# Notebook: a designed minibinder against a bacterial Peptidase A2 domain-containing protein

The target is a Peptidase A2 domain-containing protein from Bacteria.

Target sequence: MRFPYREFSRGQFAPIVNLEVWGGGRWIEVEAYIDSGATYSIFHADTAGILGIAYANGKKIMIRVGDGNLISVYLNKLPVKFAEHRFNAAVGFSKDLGVGFNLLGRVDFFDRFRICFNDKEKFLETTYL

Starting binder sequence: GDILEVKLPSGSVVKVKIKNAVKPGQQVFVALEDGSILQLVKDEDDPDLWTVGHITDFDDIDSEKDFNAQTVKPVSDDGDNVIEV

The two are predicted to dock like this:
């Protein structure tokens, strides 16, 4: 499947794409940055509120972020729909995520899909493995 | 923390301990060893009532038929075979 990058400022594009999370008897659309440098997907705690998830009941782990700081992340296994496929995925929630977007990491995503980034043409392509 | 006793279609019983507060209408997901998920939803009106869905087929999750919902109330902690969330 092909996903265009998002233009987040004039002429600047990022691999931010949509996926859906099952919440409250419906699929809810969320956006995430496709981040091959992240082991786990990490969403903002505010996103859990939109999804209706009591995320703090998940497994608490500590994750080192790009500035070297450790943040608390609560791992939750969630039904997701990504690239026209539905599966159970580990998604962490944190109040301490220091970027303005959700992150989609390697566990349960890069091990299910080959993801090819085309920065010249500003899209990514997924192939289910 | 509430303990929820959930009877699976296999006849097996799973006990889930809810360690942290859950607001009315909020949900918790519990991954089971067989790759399925329990969806635990706290009732909007009754603080002792939970609706439990068992998600086994992710390809069909778009319909209300995808849930084998049951309604449960918390049980006493006996300390055995409890999955903490």
């Amino acid at each position: 499947m092909r996903f265009p990058y998002r233009e987040f400022s004039r002429g600047q594009f990022a691999p931010i794409v949509n996926l859906e999370v099952w919440g409250g008897g419906r699929w809810i659309e969320v956006e995430a940055y496709i981040d091959s440098g992240a082991t786990y997907s990490i969403f903002h705690a505010d996103t859990a509120g939109i999804l209706g998830i009591a995320y703090a009941n998940g497994k608490k782990i500590m994750i080192r972020v790009g500035d070297g700081n450790l943040i608390s992340v609560y791992l939750n296994k969630l039904p997701v729909k990504f690239a026209e496929h539905r599966f159970n995925a580990a998604v962490g929630f944190s109040k301490d995520l220091g970027v303005g977007f959700n992150l989609l990491g390697r566990v349960d995503f890069f091990d299910r899909f080959r993801i090819c980034f085309n920065d010249k043409e500003k899209f990514l392509e997924t192939t289910y493995l | 923390g509430d303990i929820l006793e959930v009877k699976l279609p296999s006849g097996s019983v799973v006990k889930v301990k809810i360690k942290n507060a859950v607001k009315p209408g909020q949900q918790v997901f519990v991954a089971l060893e067989d790759g399925s998920i329990l969806q635990l939803v706290k009732d909007e009106d009754d603080p002792d009532l939970w609706t439990v869905g068992h998600i086994t087929d992710f390809d069909d999750i778009d319909s209300e038929k995808d849930f084998n919902a049951q309604t449960v109330k918390p049980v006493s902690d006996d300390g055995d075979n409890v999955i903490e969330v």

No laboratory measurements stand behind these notes: the structures and the effects on binding are all computational predictions.

## The outer loop and the K19 turn

Round 1 makes one swap in the binder, N68Y, and it is predicted to improve binding. Position 68 lies in a loop with no steady contact to the target, either as N68 or as Y68. The visible gain is elsewhere: the binder's K19 side chain now hydrogen-bonds to the backbone of the target's N57 and G58 and rests against N57. How a distant tyrosine would bring that about is not clear from the contacts. Y68 joins the parent sequence.

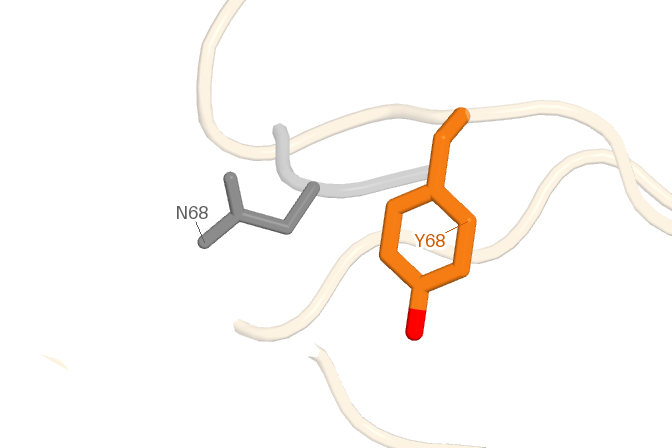
Close-up of N68Y, with the old binder laid onto the new pose; the old side chain is gray, the new one orange and target residues blue, though none is close enough to be drawn. Each close-up shows one of several predicted models, with close polar atoms joined by dashes; the discussion ignores those that don't recur across predictions.

Round 2 tries K19R, in the loop that gained those contacts, and the swap is predicted to impair binding. Both side chains carry a positive charge, and R19 keeps the hydrogen bonds to the target's N57 and G58. What disappears is the side chain's packing against N57. Perhaps the bulkier arginine head fits less snugly here. K19 stays.

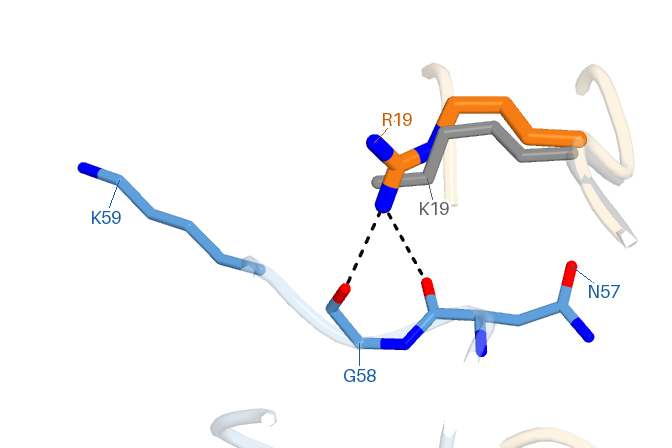
Close-up of K19R, with the target's N57, G58 and K59.

## Strand 3 and the loop around position 61

Round 3 pairs two binder swaps, Q27S in strand 3 and S63P in a loop, and together they are predicted to improve binding. Q27 reaches the backbone of the target's L51 and lies against I53. S27 gives up both contacts but keeps the strand's backbone pairing with the target's G52 and A54. Position 63 has no steady contact before or after. The contacts lost do not explain the gain, and the pair cannot be credited separately. Both swaps are carried forward.

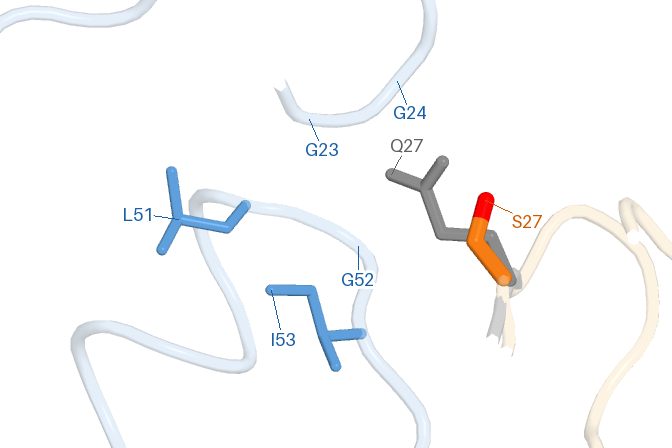
Close-up of Q27S, with the target's G23, G24, L51, G52 and I53.

Round 4 changes two loop residues of the binder, I61F and F67E, and the pair is predicted to improve binding. I61 sits against the target's W22, W27 and P79, and F67 also leans on W22. After the swaps, F61 is held by a backbone hydrogen bond to the target's R86, while E67 has no steady contact. The binder's T56 and F58 also gain backbone hydrogen bonds, T56 to R86 and N88, F58 to R86. The loop seems to trade greasy contact for polar anchoring, though neither swap can claim the gain. Both enter the parent sequence.

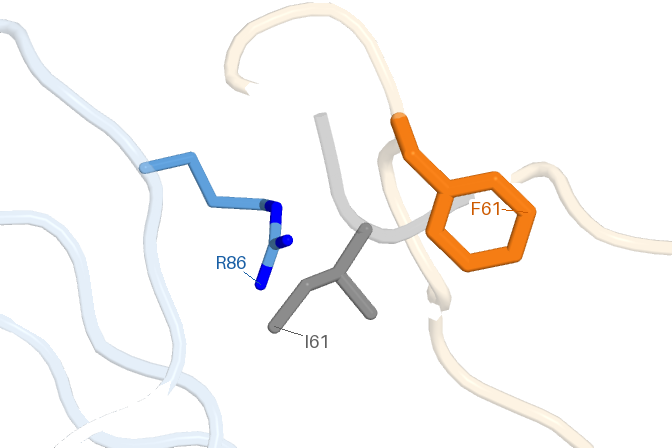
Close-up of I61F, with the old binder laid onto the new pose and the target's R86.

## The A21 turn and the F29 patch

Round 5 swaps A21P, in the loop next to N20, and is predicted to impair binding. Both side chains only graze the target's A54 and N57, so the local contacts say little. Farther off, the binder's I55 and T56 lose their backbone hydrogen bonds to the target's R86 and N88. Proline's rigid ring may disturb the binder's backbone, but that is only an inference. A21 stays.

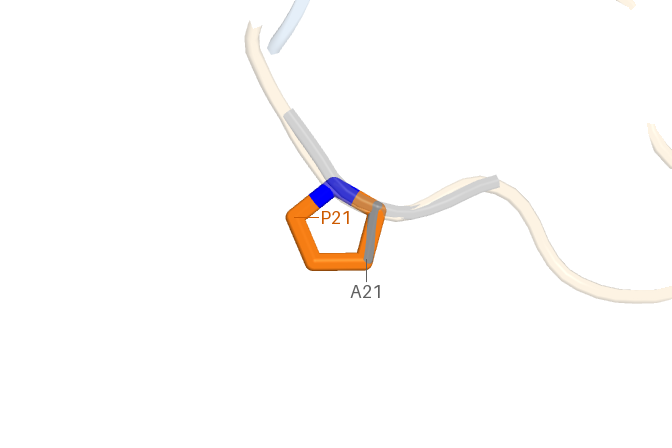
Close-up of A21P; no target residue is close enough to be drawn.

Round 6 combines F29T in strand 3 with G53L in strand 5, and the pair is predicted to impair binding strongly. F29 fills a greasy patch formed by the target's W22, I53, L78 and P79. T29 leaves all four and rests on K77 instead, while L53 adds only a light touch on W22 and G24. The binder's S27 and Q39 pick up new hydrogen bonds, which evidently do not compensate. Losing a large aromatic side chain from a nonpolar patch is a likely reason, although G53L was not tested alone. The parent sequence is unchanged.

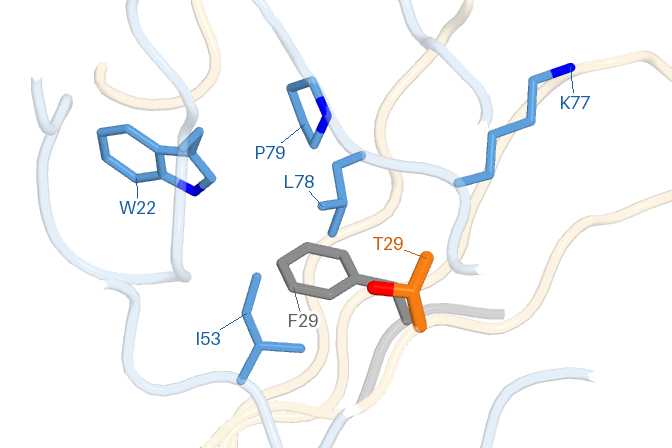
Close-up of F29T, with the target's W22, I53, K77, L78 and P79.

## The acidic loop facing R86, N88 and R112

Round 7 makes the single swap D57N, and it is predicted to impair binding strongly. In the parent sequence, the D57 side chain forms a salt bridge with the target's R112 and a hydrogen bond to the backbone of N88. N57 keeps the hydrogen bond but, being neutral, cannot keep the salt bridge. Several nearby backbone hydrogen bonds to R86 and N88 also vanish. The missing negative charge is the likeliest cause. D57 stays.

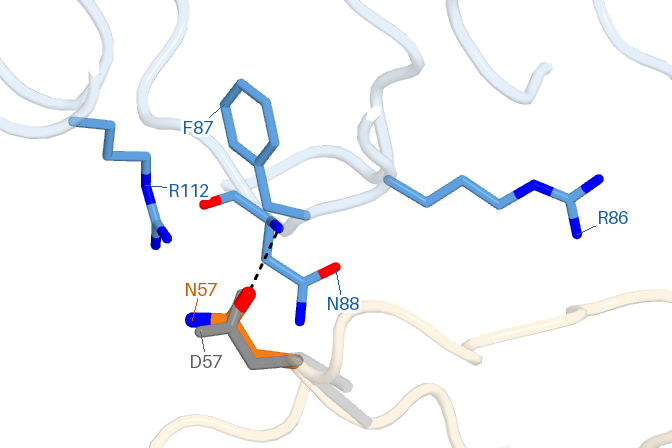
Close-up of D57N, with the target's R86, F87, N88 and R112.

Round 8 brings three binder swaps together, S27Q, A31P and D59E, and is predicted to impair binding strongly. Q27 recovers its contacts with the target's L51 and I53, and P31 still lies on K77, as A31 does. At position 59, however, the aspartate's contacts with H85 and the backbone of R86 shrink to a light touch on R86. The binder's Q39 also loses its hydrogen bond to W22. The three effects cannot be separated, and none of the swaps is kept.

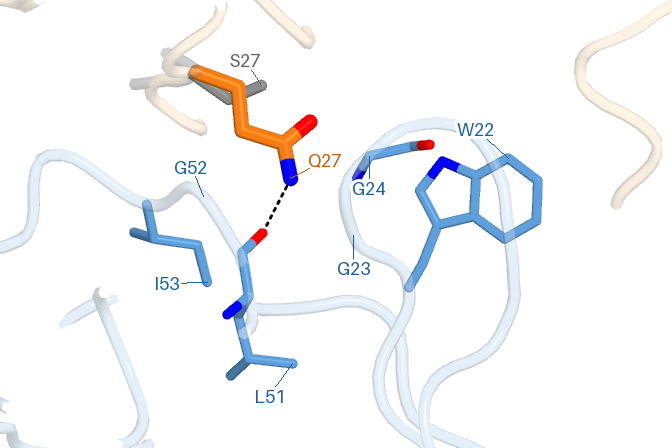
Close-up of S27Q, with the target's W22, G23, G24, L51, G52 and I53.

Round 9 swaps I37L in strand 4 along with T56P and F58D in the loop, and the trio is predicted to improve binding. L37 covers the same target residues as I37: K77, L78, P79 and N88. P56 likewise keeps the backbone hydrogen bonds to R86 and N88. D58 gives up its backbone hydrogen bond to R86 and merely brushes R86 and F87, while the neighboring D57 gains backbone hydrogen bonds to R86 and N88. An acid near the positive R86 is a plausible help, but the trio shares the credit. All three swaps are carried forward.

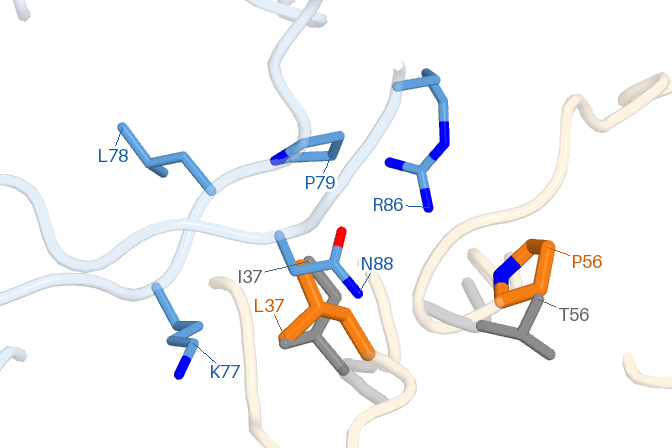
Close-up of I37L and T56P, with the target's K77, L78, P79, R86 and N88.

## Back to A21, and on to Q39

Round 10 returns to the turn with A21G, and this swap is predicted to impair binding. Glycine loses the alanine's slight contact with the target's A54 and N57. The binder's K19 gains contacts, but N20 loses its hydrogen bonds to A56 and N57, and D57 loses one to R86. Glycine's missing side chain may leave the turn looser. A21 stays.

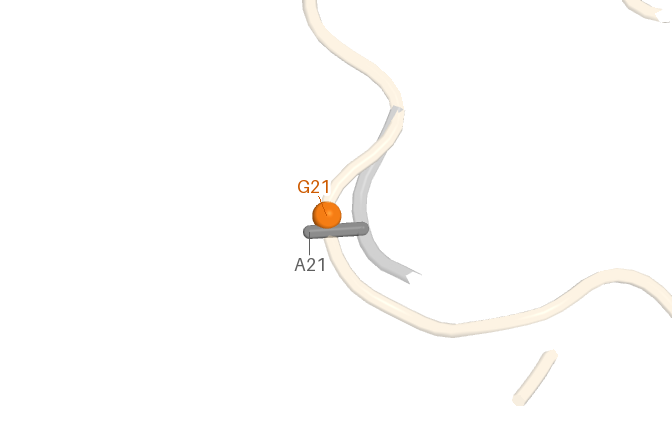
Close-up of A21G; no target residue is close enough to be drawn.

Round 11 joins Q39R in strand 4 to D59E in the loop, and the pair is predicted to impair binding. Q39 hydrogen-bonds to the target's W22; R39 instead lies against W22 and G24. E59 reaches H85, but the backbone hydrogen bond from position 59 to R86 is gone, as are several from the binder's P56 and D57. The new contacts do not make up for the old ones, and the pair leaves the blame shared. The parent sequence stands.

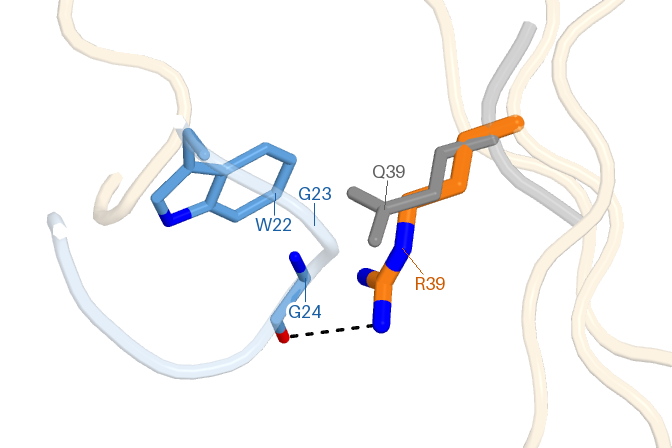
Close-up of Q39R, with the target's W22, G23 and G24.

## The loop from P56 to D60

Round 12 swaps S36L in strand 4 with P56H and D60S in the loop, and the set is predicted to impair binding. L36 loses a faint contact with the target's N88, H56 keeps its backbone hydrogen bond to R86 but not the one to N88, and S60 no longer touches K81 or R86. Replacing D60 removes a negative charge beside two positive residues, which may contribute. None of the three is kept.

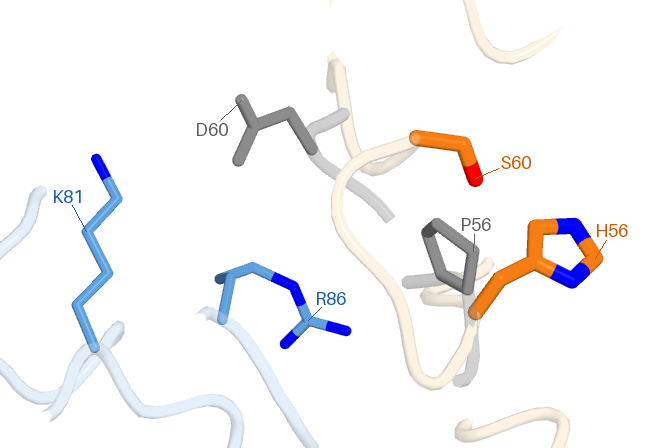
Close-up of P56H and D60S, with the target's K81 and R86.

Round 13 isolates position 60 with D60E, and it too is predicted to impair binding. The charge is unchanged, yet the longer E60 loses the light contact with the target's K81 and R86. The binder's D57 also trades its backbone hydrogen bonds to R86 and N88 for side-chain contacts with N88. Side-chain length therefore seems to matter here as well as charge. D60 stays.

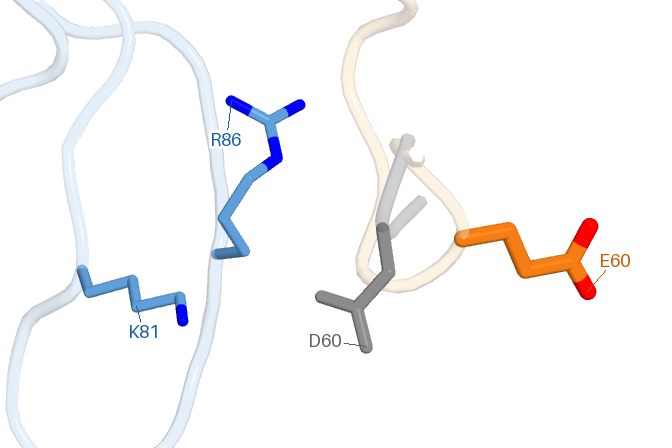
Close-up of D60E, with the target's K81 and R86.

Round 14 swaps D58N, and it is predicted to impair binding. N58 gains a backbone hydrogen bond to the target's R86, where D58 only brushes R86 and F87. Even so, the neutral side chain gives up a negative charge near R86, a reasonable explanation for the loss. Backbone hydrogen bonds from the binder's P56 and D57 disappear too. D58 stays.

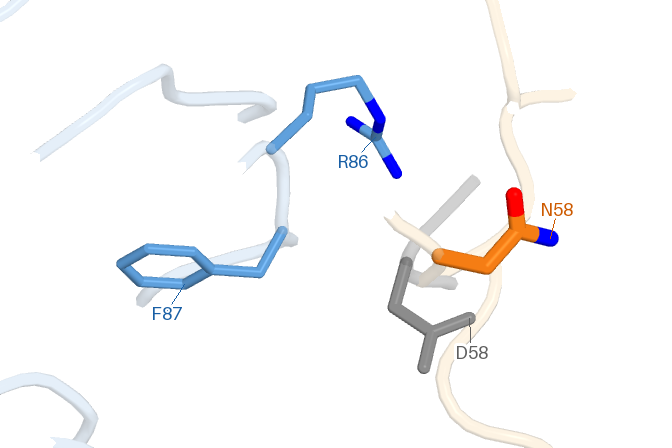
Close-up of D58N, with the target's R86 and F87.

Round 15 swaps D59L, and it is predicted to impair binding strongly. D59 has a backbone hydrogen bond to the target's R86; L59 keeps only slight contact with R86 and F87. The binder's Q39 loses its hydrogen bond to W22 as well. A greasy, uncharged side chain probably suits the neighborhood of R86 poorly. D59 stays.

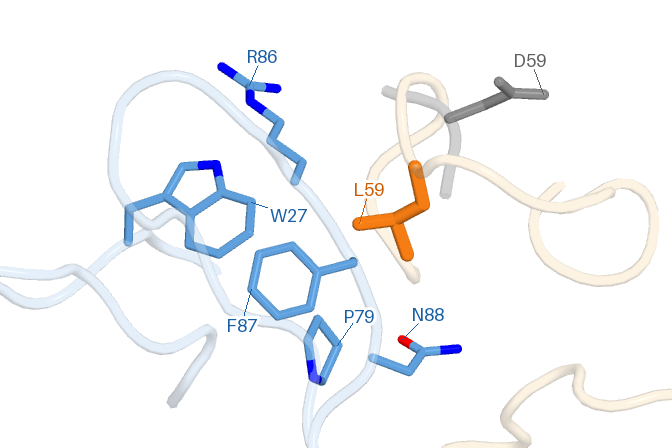
Close-up of D59L, with the target's W27, P79, R86, F87 and N88.

Round 16 combines Q26N in strand 3 with P56L and D58T in the loop, and is predicted to impair binding strongly. N26 keeps the target's G52 but loses A54, L56 loses its backbone hydrogen bonds to R86 and N88, and T58 has only faint contacts. The whole binder also shifts on the target, so the damage cannot be assigned to one swap. The parent sequence is unchanged.

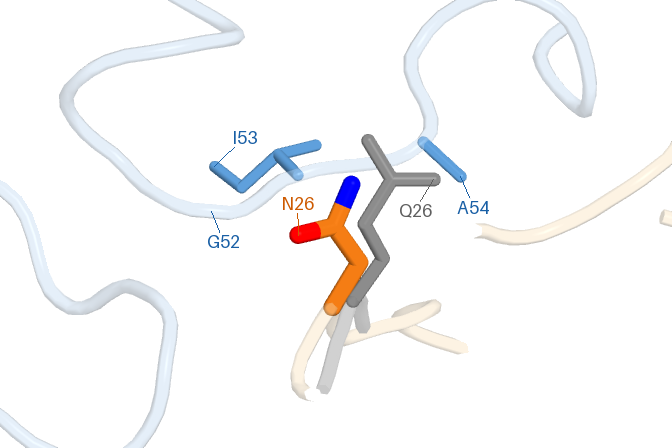
Close-up of Q26N, with the target's G52, I53 and A54.

Round 17 swaps D58E, and predicted binding is essentially unchanged. The longer acid forms a salt bridge with the target's R112 and a hydrogen bond to Y128, neither of which D58 makes. Those extra contacts bring no predicted gain, and the contacts do not show why. At least the negative charge is retained. D58 remains in the parent sequence.

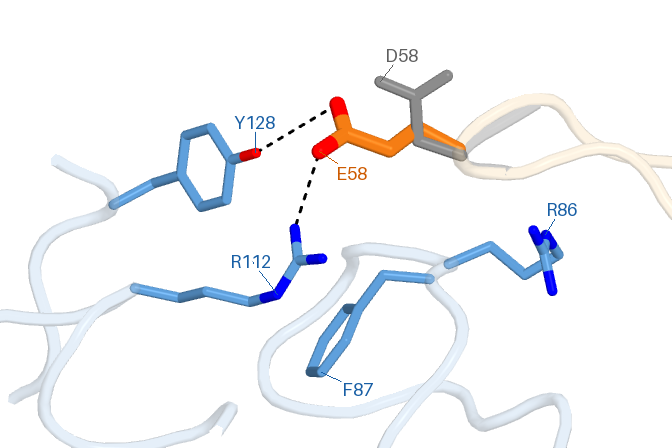
Close-up of D58E, with the target's R86, F87, R112 and Y128.

Round 18 swaps D58H, and it is predicted to impair binding. Like N58, H58 gains a backbone hydrogen bond to the target's R86, while the binder's P56 and D57 lose some of theirs. Giving up the acid's negative charge near R86 is again the simplest inference. D58 stays.

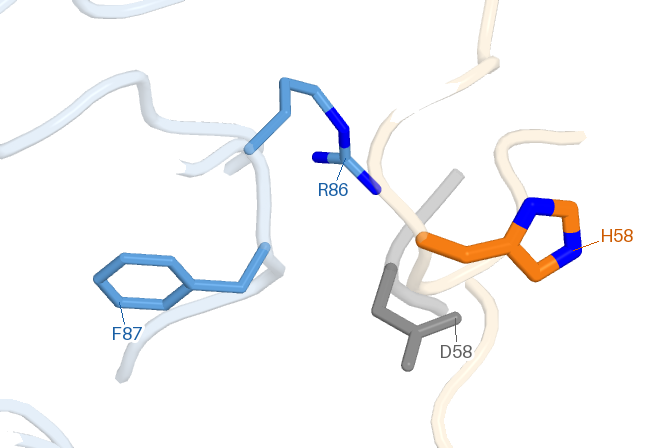
Close-up of D58H, with the target's R86 and F87.

## The overall best

The best design is the parent sequence set in round 9. It carries N68Y, Q27S, S63P, I61F, F67E, I37L, T56P and F58D, and is predicted to bind far better than the starting design.

Best binder sequence: GDILEVKLPSGSVVKVKIKNAVKPGQSVFVALEDGSLLQLVKDEDDPDLWTVGHIPDDDDFDPEKDEYAQTVKPVSDDGDNVIEV

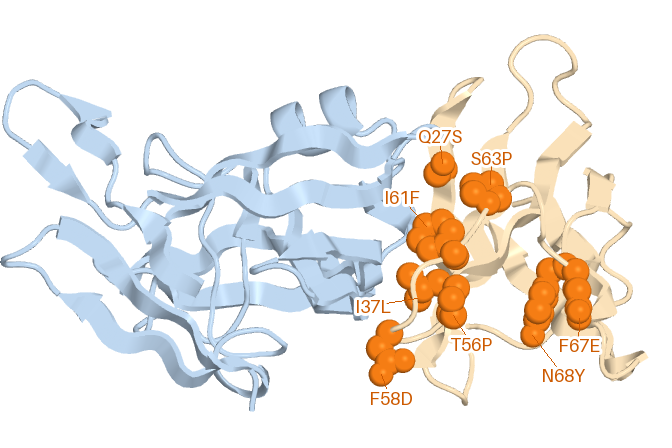
The whole final complex, with the target in pale blue, the binder in pale orange and the side chains that differ from the start as orange spheres.

## What this target wants from a binder

The predictions favor a greasy center with an acidic loop beside it. In the center, the binder's F29 meets the target's W22, I53, L78 and P79, and a large aromatic looks valuable there, though its one replacement came with a second swap. Position 37 wants a branched greasy side chain: isoleucine and leucine cover the same surface. Q39 adds a hydrogen bond to W22, and its one replacement, arginine, fared worse in a pair. At position 27, small serine appears in the better designs, but always with other changes.

In the loop, D57 should stay acidic, since neutral asparagine alone is costly. Position 58 accepts aspartate or glutamate, while asparagine and histidine are each predicted to be worse. Aspartate is also favored at 59 and 60: leucine at 59 and glutamate at 60 each impair predicted binding. F61 belongs to the best design, where it sits against W22, W27 and R86, but its own share is unproven.

In the turn that meets the target's A54, A56 and N57, lysine is favored over arginine at 19, and alanine over proline or glycine at 21.

The main things to avoid are neutral or greasy swaps in the acidic loop near R86, and small polar ones in the greasy center. A new contact is also no guarantee: several swaps gain hydrogen bonds and are still predicted to bind no better, or worse.